A methionine sits in a loop just beyond a helix of Sjogrens syndrome scleroderma autoantigen 1 from Candidatus Thorarchaeota. It marks the middle of the site, with the helix's largely nonpolar face on one side and a stretch of accessible loop backbone on the other.

Target sequence: MTDESENSIKKMAELLRRGATMLAQSCPQCGSPLLKVEDDIYCATCDRRVVIVESDREAEAEAVKVLIPKLRETLIRKLSTLTNVLESEDNPEELTKLANLMVLLLQALDRLETISD

Starting 88-residue minibinder: QELPELDLKKILKNYKKASKETREDYIVVMRRMIKQVDKFLKDPKKAYEPHEPKSPVELERMRKNIKEYKEENKGLFKEFEKIIKANQ

Modelled complex:
Amino acid sequence: MTDESENSIKKMAELLRRGATMLAQSCPQCGSPLLKVEDDIYCATCDRRVVIVESDREAEAEAVKVLIPKLRETLIRKLSTLTNVLESEDNPEELTKLANLMVLLLQALDRLETISD
Amino acid sequence: QELPELDLKKILKNYKKASKETREDYIVVMRRMIKQVDKFLKDPKKAYEPHEPKSPVELERMRKNIKEYKEENKGLFKEFEKIIKANQ
Repeated sequence: MTDESENSIKKMAELLRRGATMLAQSCPQCGSPLLKVEDDIYCATCDRRVVIVESDREAEAEAVKVLIPKLRETLIRKLSTLTNVLESEDNPEELTKLANLMVLLLQALDRLETISD
Repeated sequence: QELPELDLKKILKNYKKASKETREDYIVVMRRMIKQVDKFLKDPKKAYEPHEPKSPVELERMRKNIKEYKEENKGLFKEFEKIIKANQ
């Protein structure tokens, strides 16, 4: 019975002899070296074609994009609440604090619109 | 994680147990792995896949990790290099 790791080594060696390029990236599933044959990337251990996802930075950027709609909605709700508080506040010092906070929230909302673009 | 996680002890063990024909396959793979590690340590940007750019900060982190890995396993790397040299 052929050992799975021995079979993997034989396949890798065959591809390398035929001119495949060993990549610096590893298979995300098993960690084995990936081999590039023309335009295709293979993992000899998994015996399948692999699509490489970009760097960790791209993964982090994608996670932030998932949060943007929720954060935008939250900011809009806070602005609505702030508007109601502003209507009932008469103290000049408190009005100044509320106005400054409102500007900050509007600036944050504007920045989110820029990121979404 | 950016380089293959290699169980160098398992590879060496399997090489020593292998038939003559299978040992040649191990030598081909080992030679290419050692070459890739050396290329990356020398010039990470050029050695890493050109169509998949990484920031200079990330490349330096990868270089440090690979350098530590090679140092932690220097005895095994030396043994692999000896095997490769003997089978030129």

Every structure here is a prediction, and every binding outcome is inferred from those structures rather than measured.

At the start, binder helix 2 lies along the target helix. Its Y26, V28 and V29 cover target I9, M12, A13 and L16, its D25 forms a salt bridge with target R17, and its R32 and M33 meet the central methionine, target M22. Binder loop residues L3 and Y48 rest against target A24. Substitutions always refer to the binder, and each variant is compared with the baseline, the best design so far.

## Variant 1: E5Q+E49Y

E5Q+E49Y is predicted to improve binding. In a binder loop, E49 forms a salt bridge with target K36. Tyrosine instead lies against target K36 and I41 and makes a backbone hydrogen bond to target Q25. The pose shifts, and binder A47 pairs its backbone with that of target A24. Binder Q5 only grazes target G31, so the ring's broader surface is the likelier cause, though neither substitution is tested alone. Both enter the baseline.

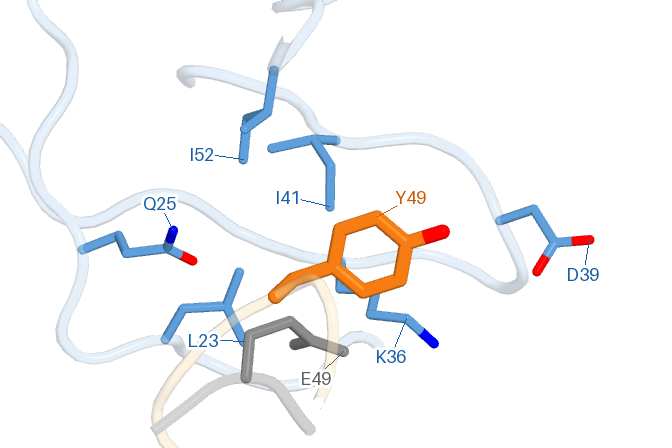
E49Y near target Q25, K36 and I41, with the old side chain gray, the new one orange and target residues blue. In every panel, a dashed line is a polar contact in that particular model; the text goes by what most predictions agree on, which may be fewer bonds.

## Variant 2: Q36V+P53M

Q36V+P53M is predicted to be neutral, and the baseline stays. On helix 2, valine replaces the hydrogen bond from Q36 to the target M22 backbone with nonpolar contact to target M22 and A24. Binder M53 merely brushes target E58. Binder Q5 gains a backbone hydrogen bond while R32, A47 and Y49 lose hydrogen bonds, so gains and losses may cancel.

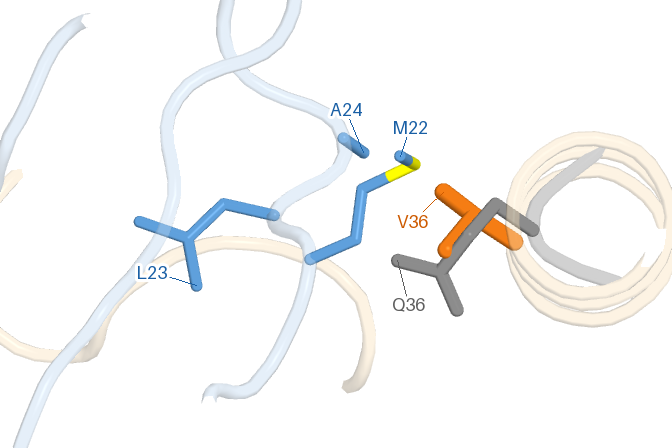
Q36V beside target M22, L23 and A24, with the old binder laid onto the new pose.

## Variant 3: E2F+F40I

Binding is predicted to be unchanged by E2F+F40I. Near the binder's N-terminus, phenylalanine settles against target Q25 and S26, where glutamate made little contact. On helix 2, the smaller I40 keeps target A24 but no longer reaches target L23, and binder M33 loses target M22. Contact seems to be redistributed rather than added, and neither substitution is kept.

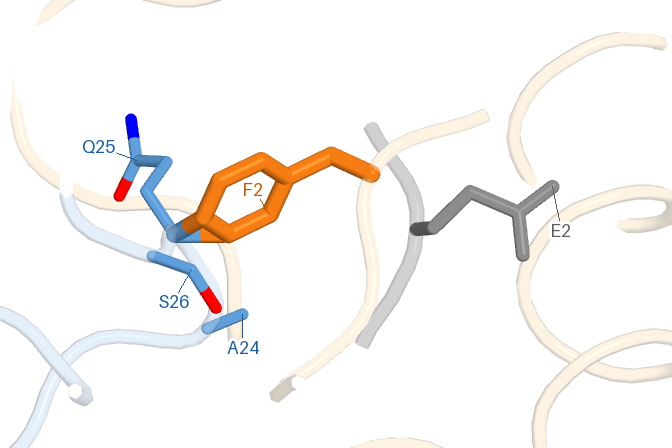
E2F with target A24, Q25 and S26.

## Variant 4: L3E

L3E is predicted to weaken binding. The loop leucine rests on target A24, whereas glutamate only skims it. Binder A47 and Y49 also lose their backbone hydrogen bonds, and Y49 leaves target I41. A nonpolar residue at position 3 probably helps seat both binder loops, a job poorly suited to a charge that prefers water.

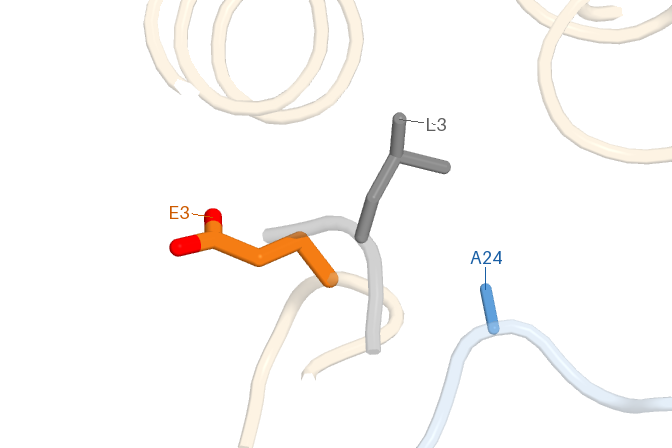
L3E next to target A24.

## Variant 5: V28A+P50Q

The pair V28A+P50Q is predicted to be deleterious. V28, on helix 2, fits against target A13, L16 and R17, and alanine is too short to maintain that fit. In the binder loop, P50 contacts target E54, while glutamine finds no lasting partner. Both substitutions remove packing, so either could be responsible.

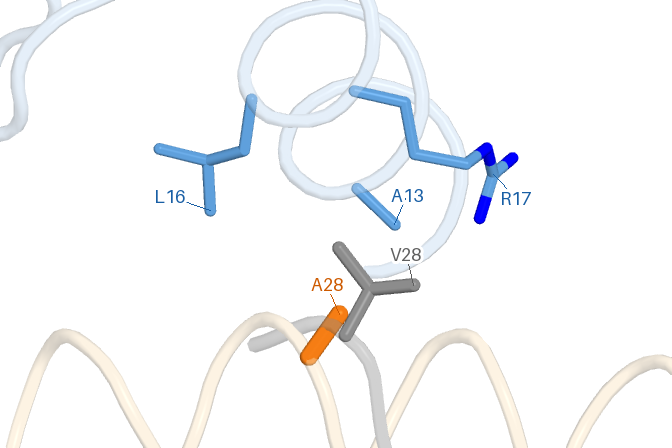
V28A facing target A13, L16 and R17.

## Variant 6: D25Q+V29Y

D25Q+V29Y is predicted to impair binding severely. The binder can no longer be placed reliably, leaving only the old contacts to reason from. Glutamine lacks the charge that pairs D25 with target R17, and tyrosine is probably too bulky for the space V29 occupies among target I9, M12 and A13. The two effects cannot be separated here.

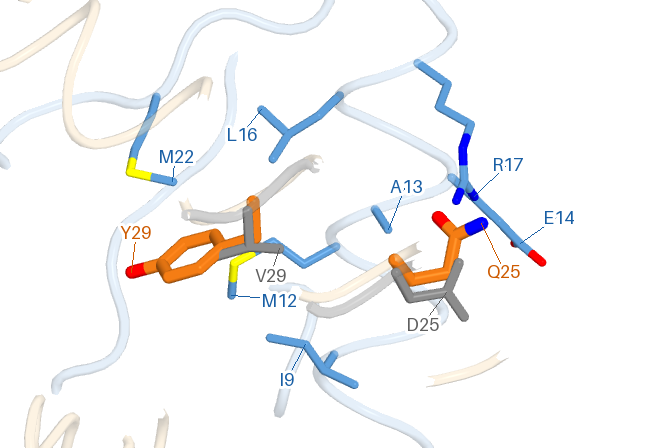
D25Q+V29Y laid onto the earlier design's pose, near target I9, M12, A13 and R17.

## Variant 7: V29N

On its own, V29N is predicted to weaken binding greatly, again leaving the pose uncertain. Asparagine is close to valine in size, which points to polarity as the problem. An amide buried among target I9, M12 and A13 would shed water without finding side chains to hydrogen-bond with.

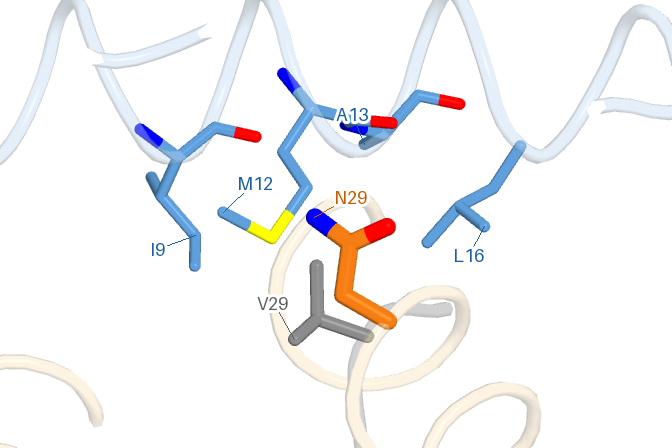
V29N laid onto the earlier design's pose, among target I9, M12, A13 and L16.

## Variant 8: Y26R

Y26R is predicted to impair binding. The helix 2 tyrosine covers target I9, and with arginine no dependable pose emerges. A flexible, charged side chain is plausibly a poor substitute for a flat ring over an isoleucine.

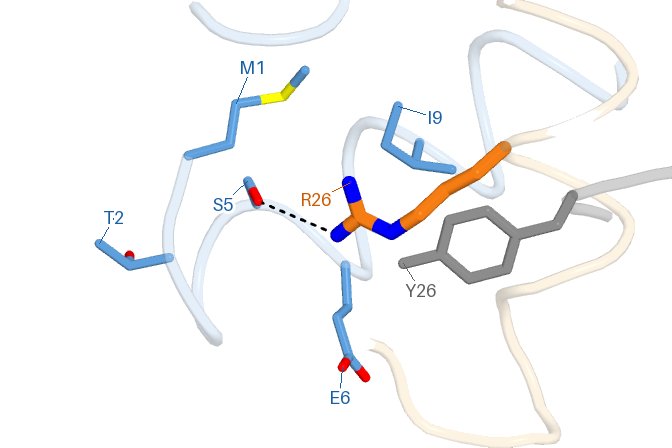
Y26R near target S5, E6 and I9.

## Variant 9: E2D+L6F

The predicted effect of E2D+L6F is neutral, so it is not carried forward. Both positions lie in the binder's N-terminal loop. Aspartate, like glutamate, makes only glancing contact around target A24 and S26. Phenylalanine leans on target P33 as leucine does, and its ring finds no additional partner.

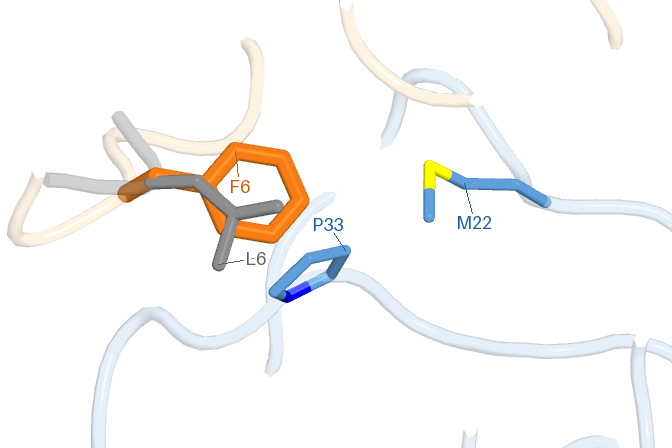
L6F with target M22 and P33.

## Variant 10: V29M+A47I

V29M+A47I is predicted to be deleterious. Methionine keeps target I9 and M12 but loses target A13, and loop position 47 gives up its backbone hydrogen bond to target A24. The pose shifts, binder T22 and Y49 lose hydrogen bonds, and binder E58 approaches the like-charged target E54. The longer side chain at 29 may push the helix out of place, although A47I could also be at fault.

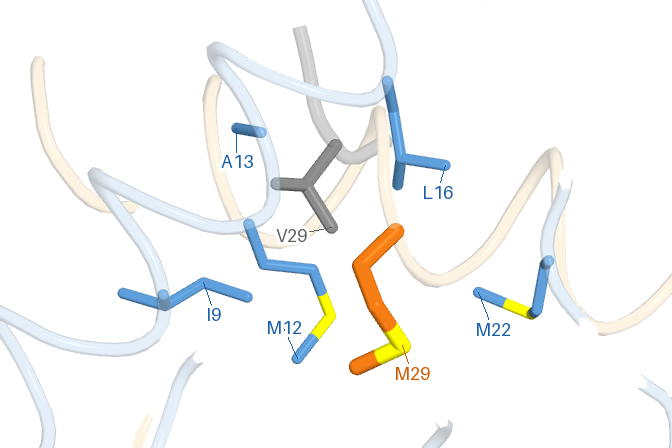
V29M among target I9, M12, A13 and L16.

## Variant 11: R32I+P50N

With R32I+P50N, binding is predicted to stay about the same, and the baseline holds. On helix 2, isoleucine retains contact with target L16 but cannot make arginine's hydrogen bonds to the backbone of target L16 and A20. Binder N50 hardly reaches target E54. New packing, from binder V29 onto target L16 and from binder Q36 and F40 onto target T21, may compensate.

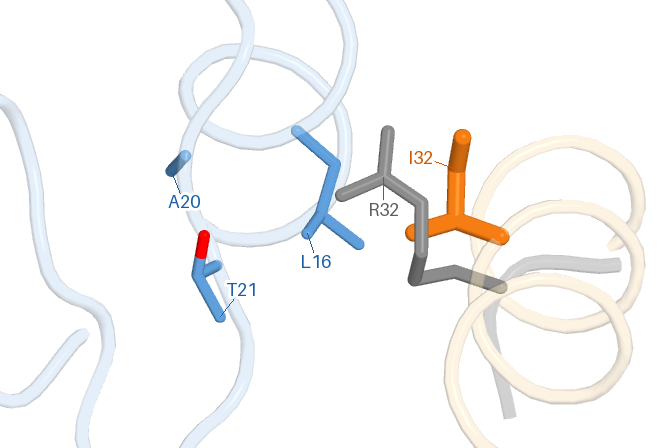
R32I beside target L16, A20 and T21.

## Variant 12: E2V+K46L

E2V+K46L is predicted to be neutral and is set aside. Valine loses the faint contact of E2 with target A24 and S26, while position 46 just brushes target L23 as either lysine or leucine. Nonpolar side chains presumably gain little at loop positions that bury so little surface.

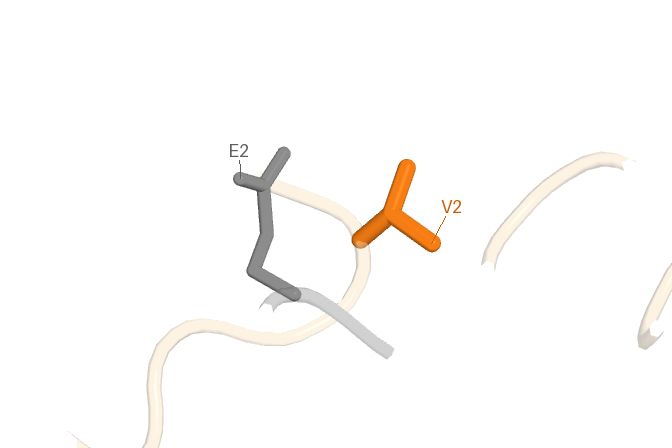
E2V, with no target residue close enough to be drawn.

## Variant 13: L6F+E24Q

Little change in binding is predicted for L6F+E24Q, and neither is retained. Phenylalanine again takes over leucine's contact with target P33. On helix 2, position 24 stays at the fringe of target R17 as either acid or amide, suggesting that its charge is dispensable.

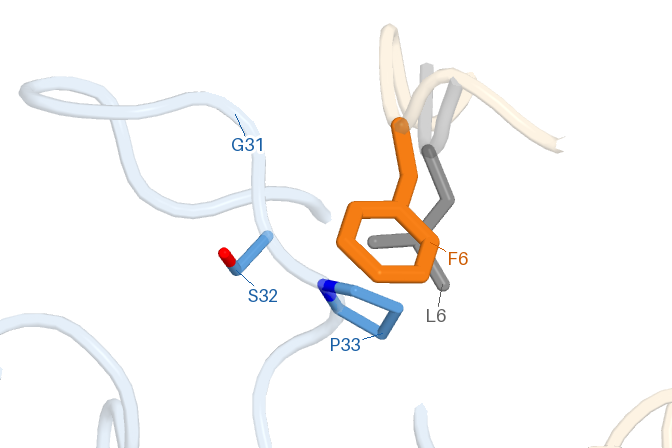
L6F near target G31, S32 and P33, with the old binder laid onto the new pose.

## Variant 14: L3M+Q36E

L3M+Q36E is predicted to strengthen binding. Methionine preserves the nonpolar contact with target A24 and adds a backbone hydrogen bond to it, while binder A47 loses its own. E36 lies against target M22 instead of donating a hydrogen bond to its backbone. Farther away, binder H51 gains packing and a hydrogen bond with target I52. The benefit may come from this resettling of the loops, but cannot be assigned to one substitution. Both join the baseline.

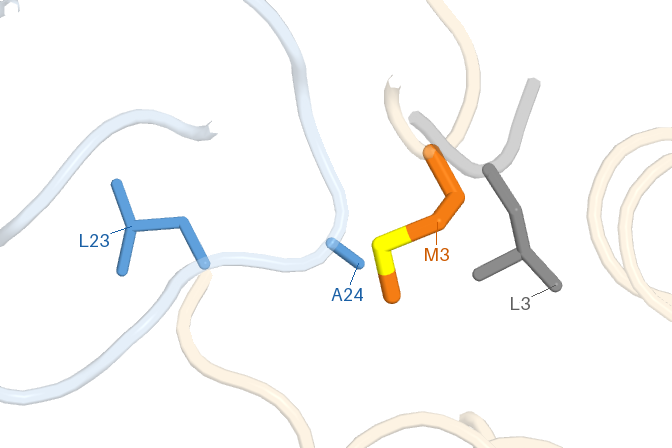
L3M with target L23 and A24.

## Variant 15: E2N+N14H

E2N+N14H is predicted to leave binding much as it is, so the baseline stands. Binder E2 now hydrogen-bonds through its backbone to target S26. Asparagine loses that pairing, perhaps offset by a new backbone bond between binder Q5 and target G31. On helix 1, position 14 remains marginal to target S5.

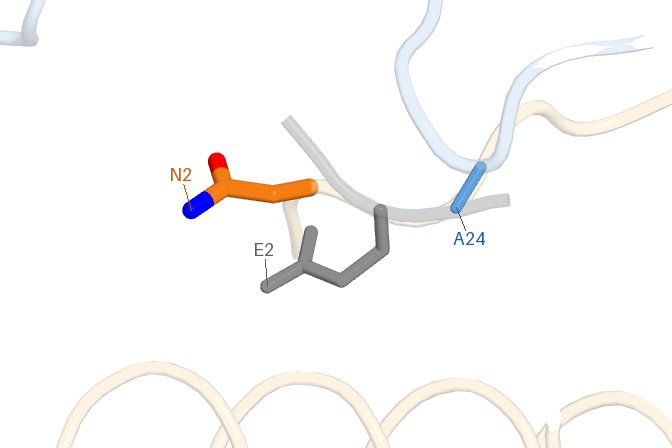
E2N near target A24.

## Variant 16: E24L

E24L is predicted to weaken binding. Both side chains only graze target R17, and the one loss is distant, between binder H51 and target I52. The contacts do not readily explain the result. Since glutamine is tolerated in variant 13, this edge of helix 2 may simply prefer a polar residue.

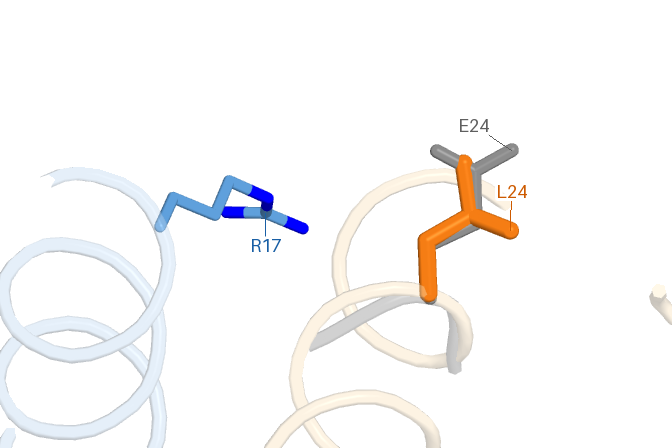
E24L beside target R17.

## Variant 17: M33Y

M33Y is predicted to be strongly beneficial, and it enters the baseline. Both residues reach from helix 2 to target M22, so no new partner accounts for the gain. A rigid aromatic ring may cover that methionine more fully, and rings interact favorably with methionine sulfur. Whatever the mechanism, this single substitution earns the credit.

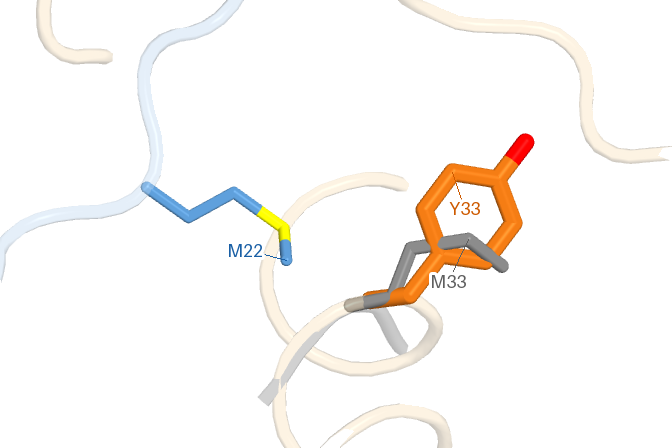
M33Y against target M22.

## Variant 18: D7N+Y33I

D7N+Y33I is predicted to impair binding sharply. In the N-terminal loop, D7 has no stable partner, whereas asparagine hydrogen-bonds to the backbone of target C30 and G31. Isoleucine still meets target M22 and adds target P33. Yet the pose shifts, separating binder E2 from target S26 and binder M3 from target A24. Given variant 17, losing the ring is the likelier cause, though D7N is not tested alone. New contacts need not make a better design.

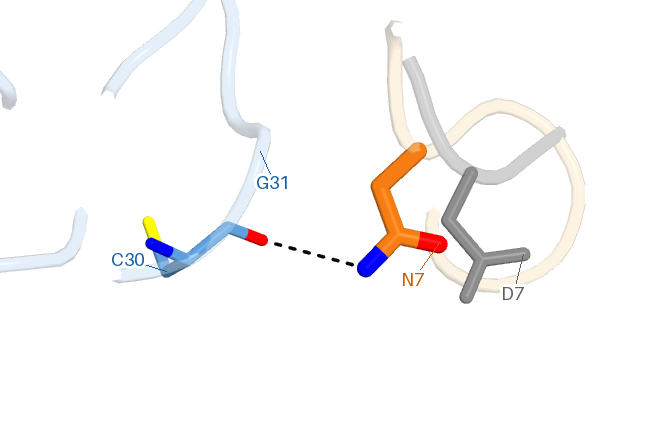
D7N near target C30 and G31, with the old binder laid onto the new pose.

## The resulting design

The best design is variant 17, which carries L3M+E5Q+M33Y+Q36E+E49Y. It is predicted to bind far better than the start, and its interface is modelled with confidence.

Final sequence: QEMPQLDLKKILKNYKKASKETREDYIVVMRRYIKEVDKFLKDPKKAYYPHEPKSPVELERMRKNIKEYKEENKGLFKEFEKIIKANQ

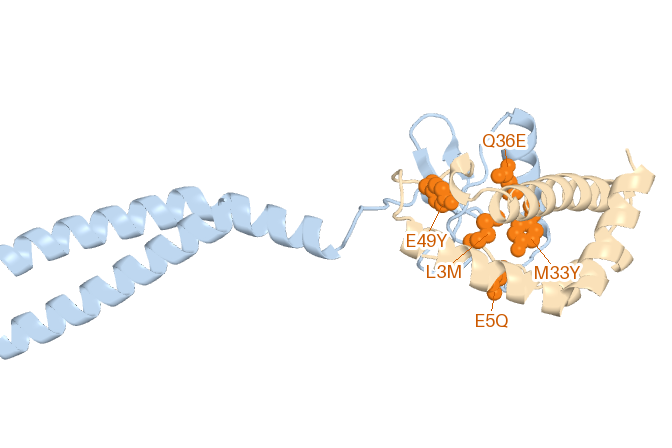
The whole final complex, with the target pale blue, the binder pale orange and side chains that differ from the start as orange spheres.

## What this target wants

The predictions favor a closely fitted nonpolar face on binder helix 2: compact valines at 28 and 29 against the target helix, tyrosine at 26 over target I9 and, as the clearest single gain, tyrosine at 33 on target M22. Polar residues border this face, with binder D25 pairing with target R17 and glutamate or glutamine at binder position 24.

In the binder loops, they favor a nonpolar residue at 3 against target A24, along with backbone hydrogen bonds to that stretch of the target. Binder M3, E36 and Y49 belong to beneficial pairs, though none is isolated. Binder positions 2, 6, 32, 40 and 46 tolerate the replacements tried.

The changes to avoid, as predicted, are a polar residue at 29, arginine at 26, glutamate at 3 and leucine at 24. Paired substitutions also argue against enlarging 29, shrinking 28 or giving up the ring at 33.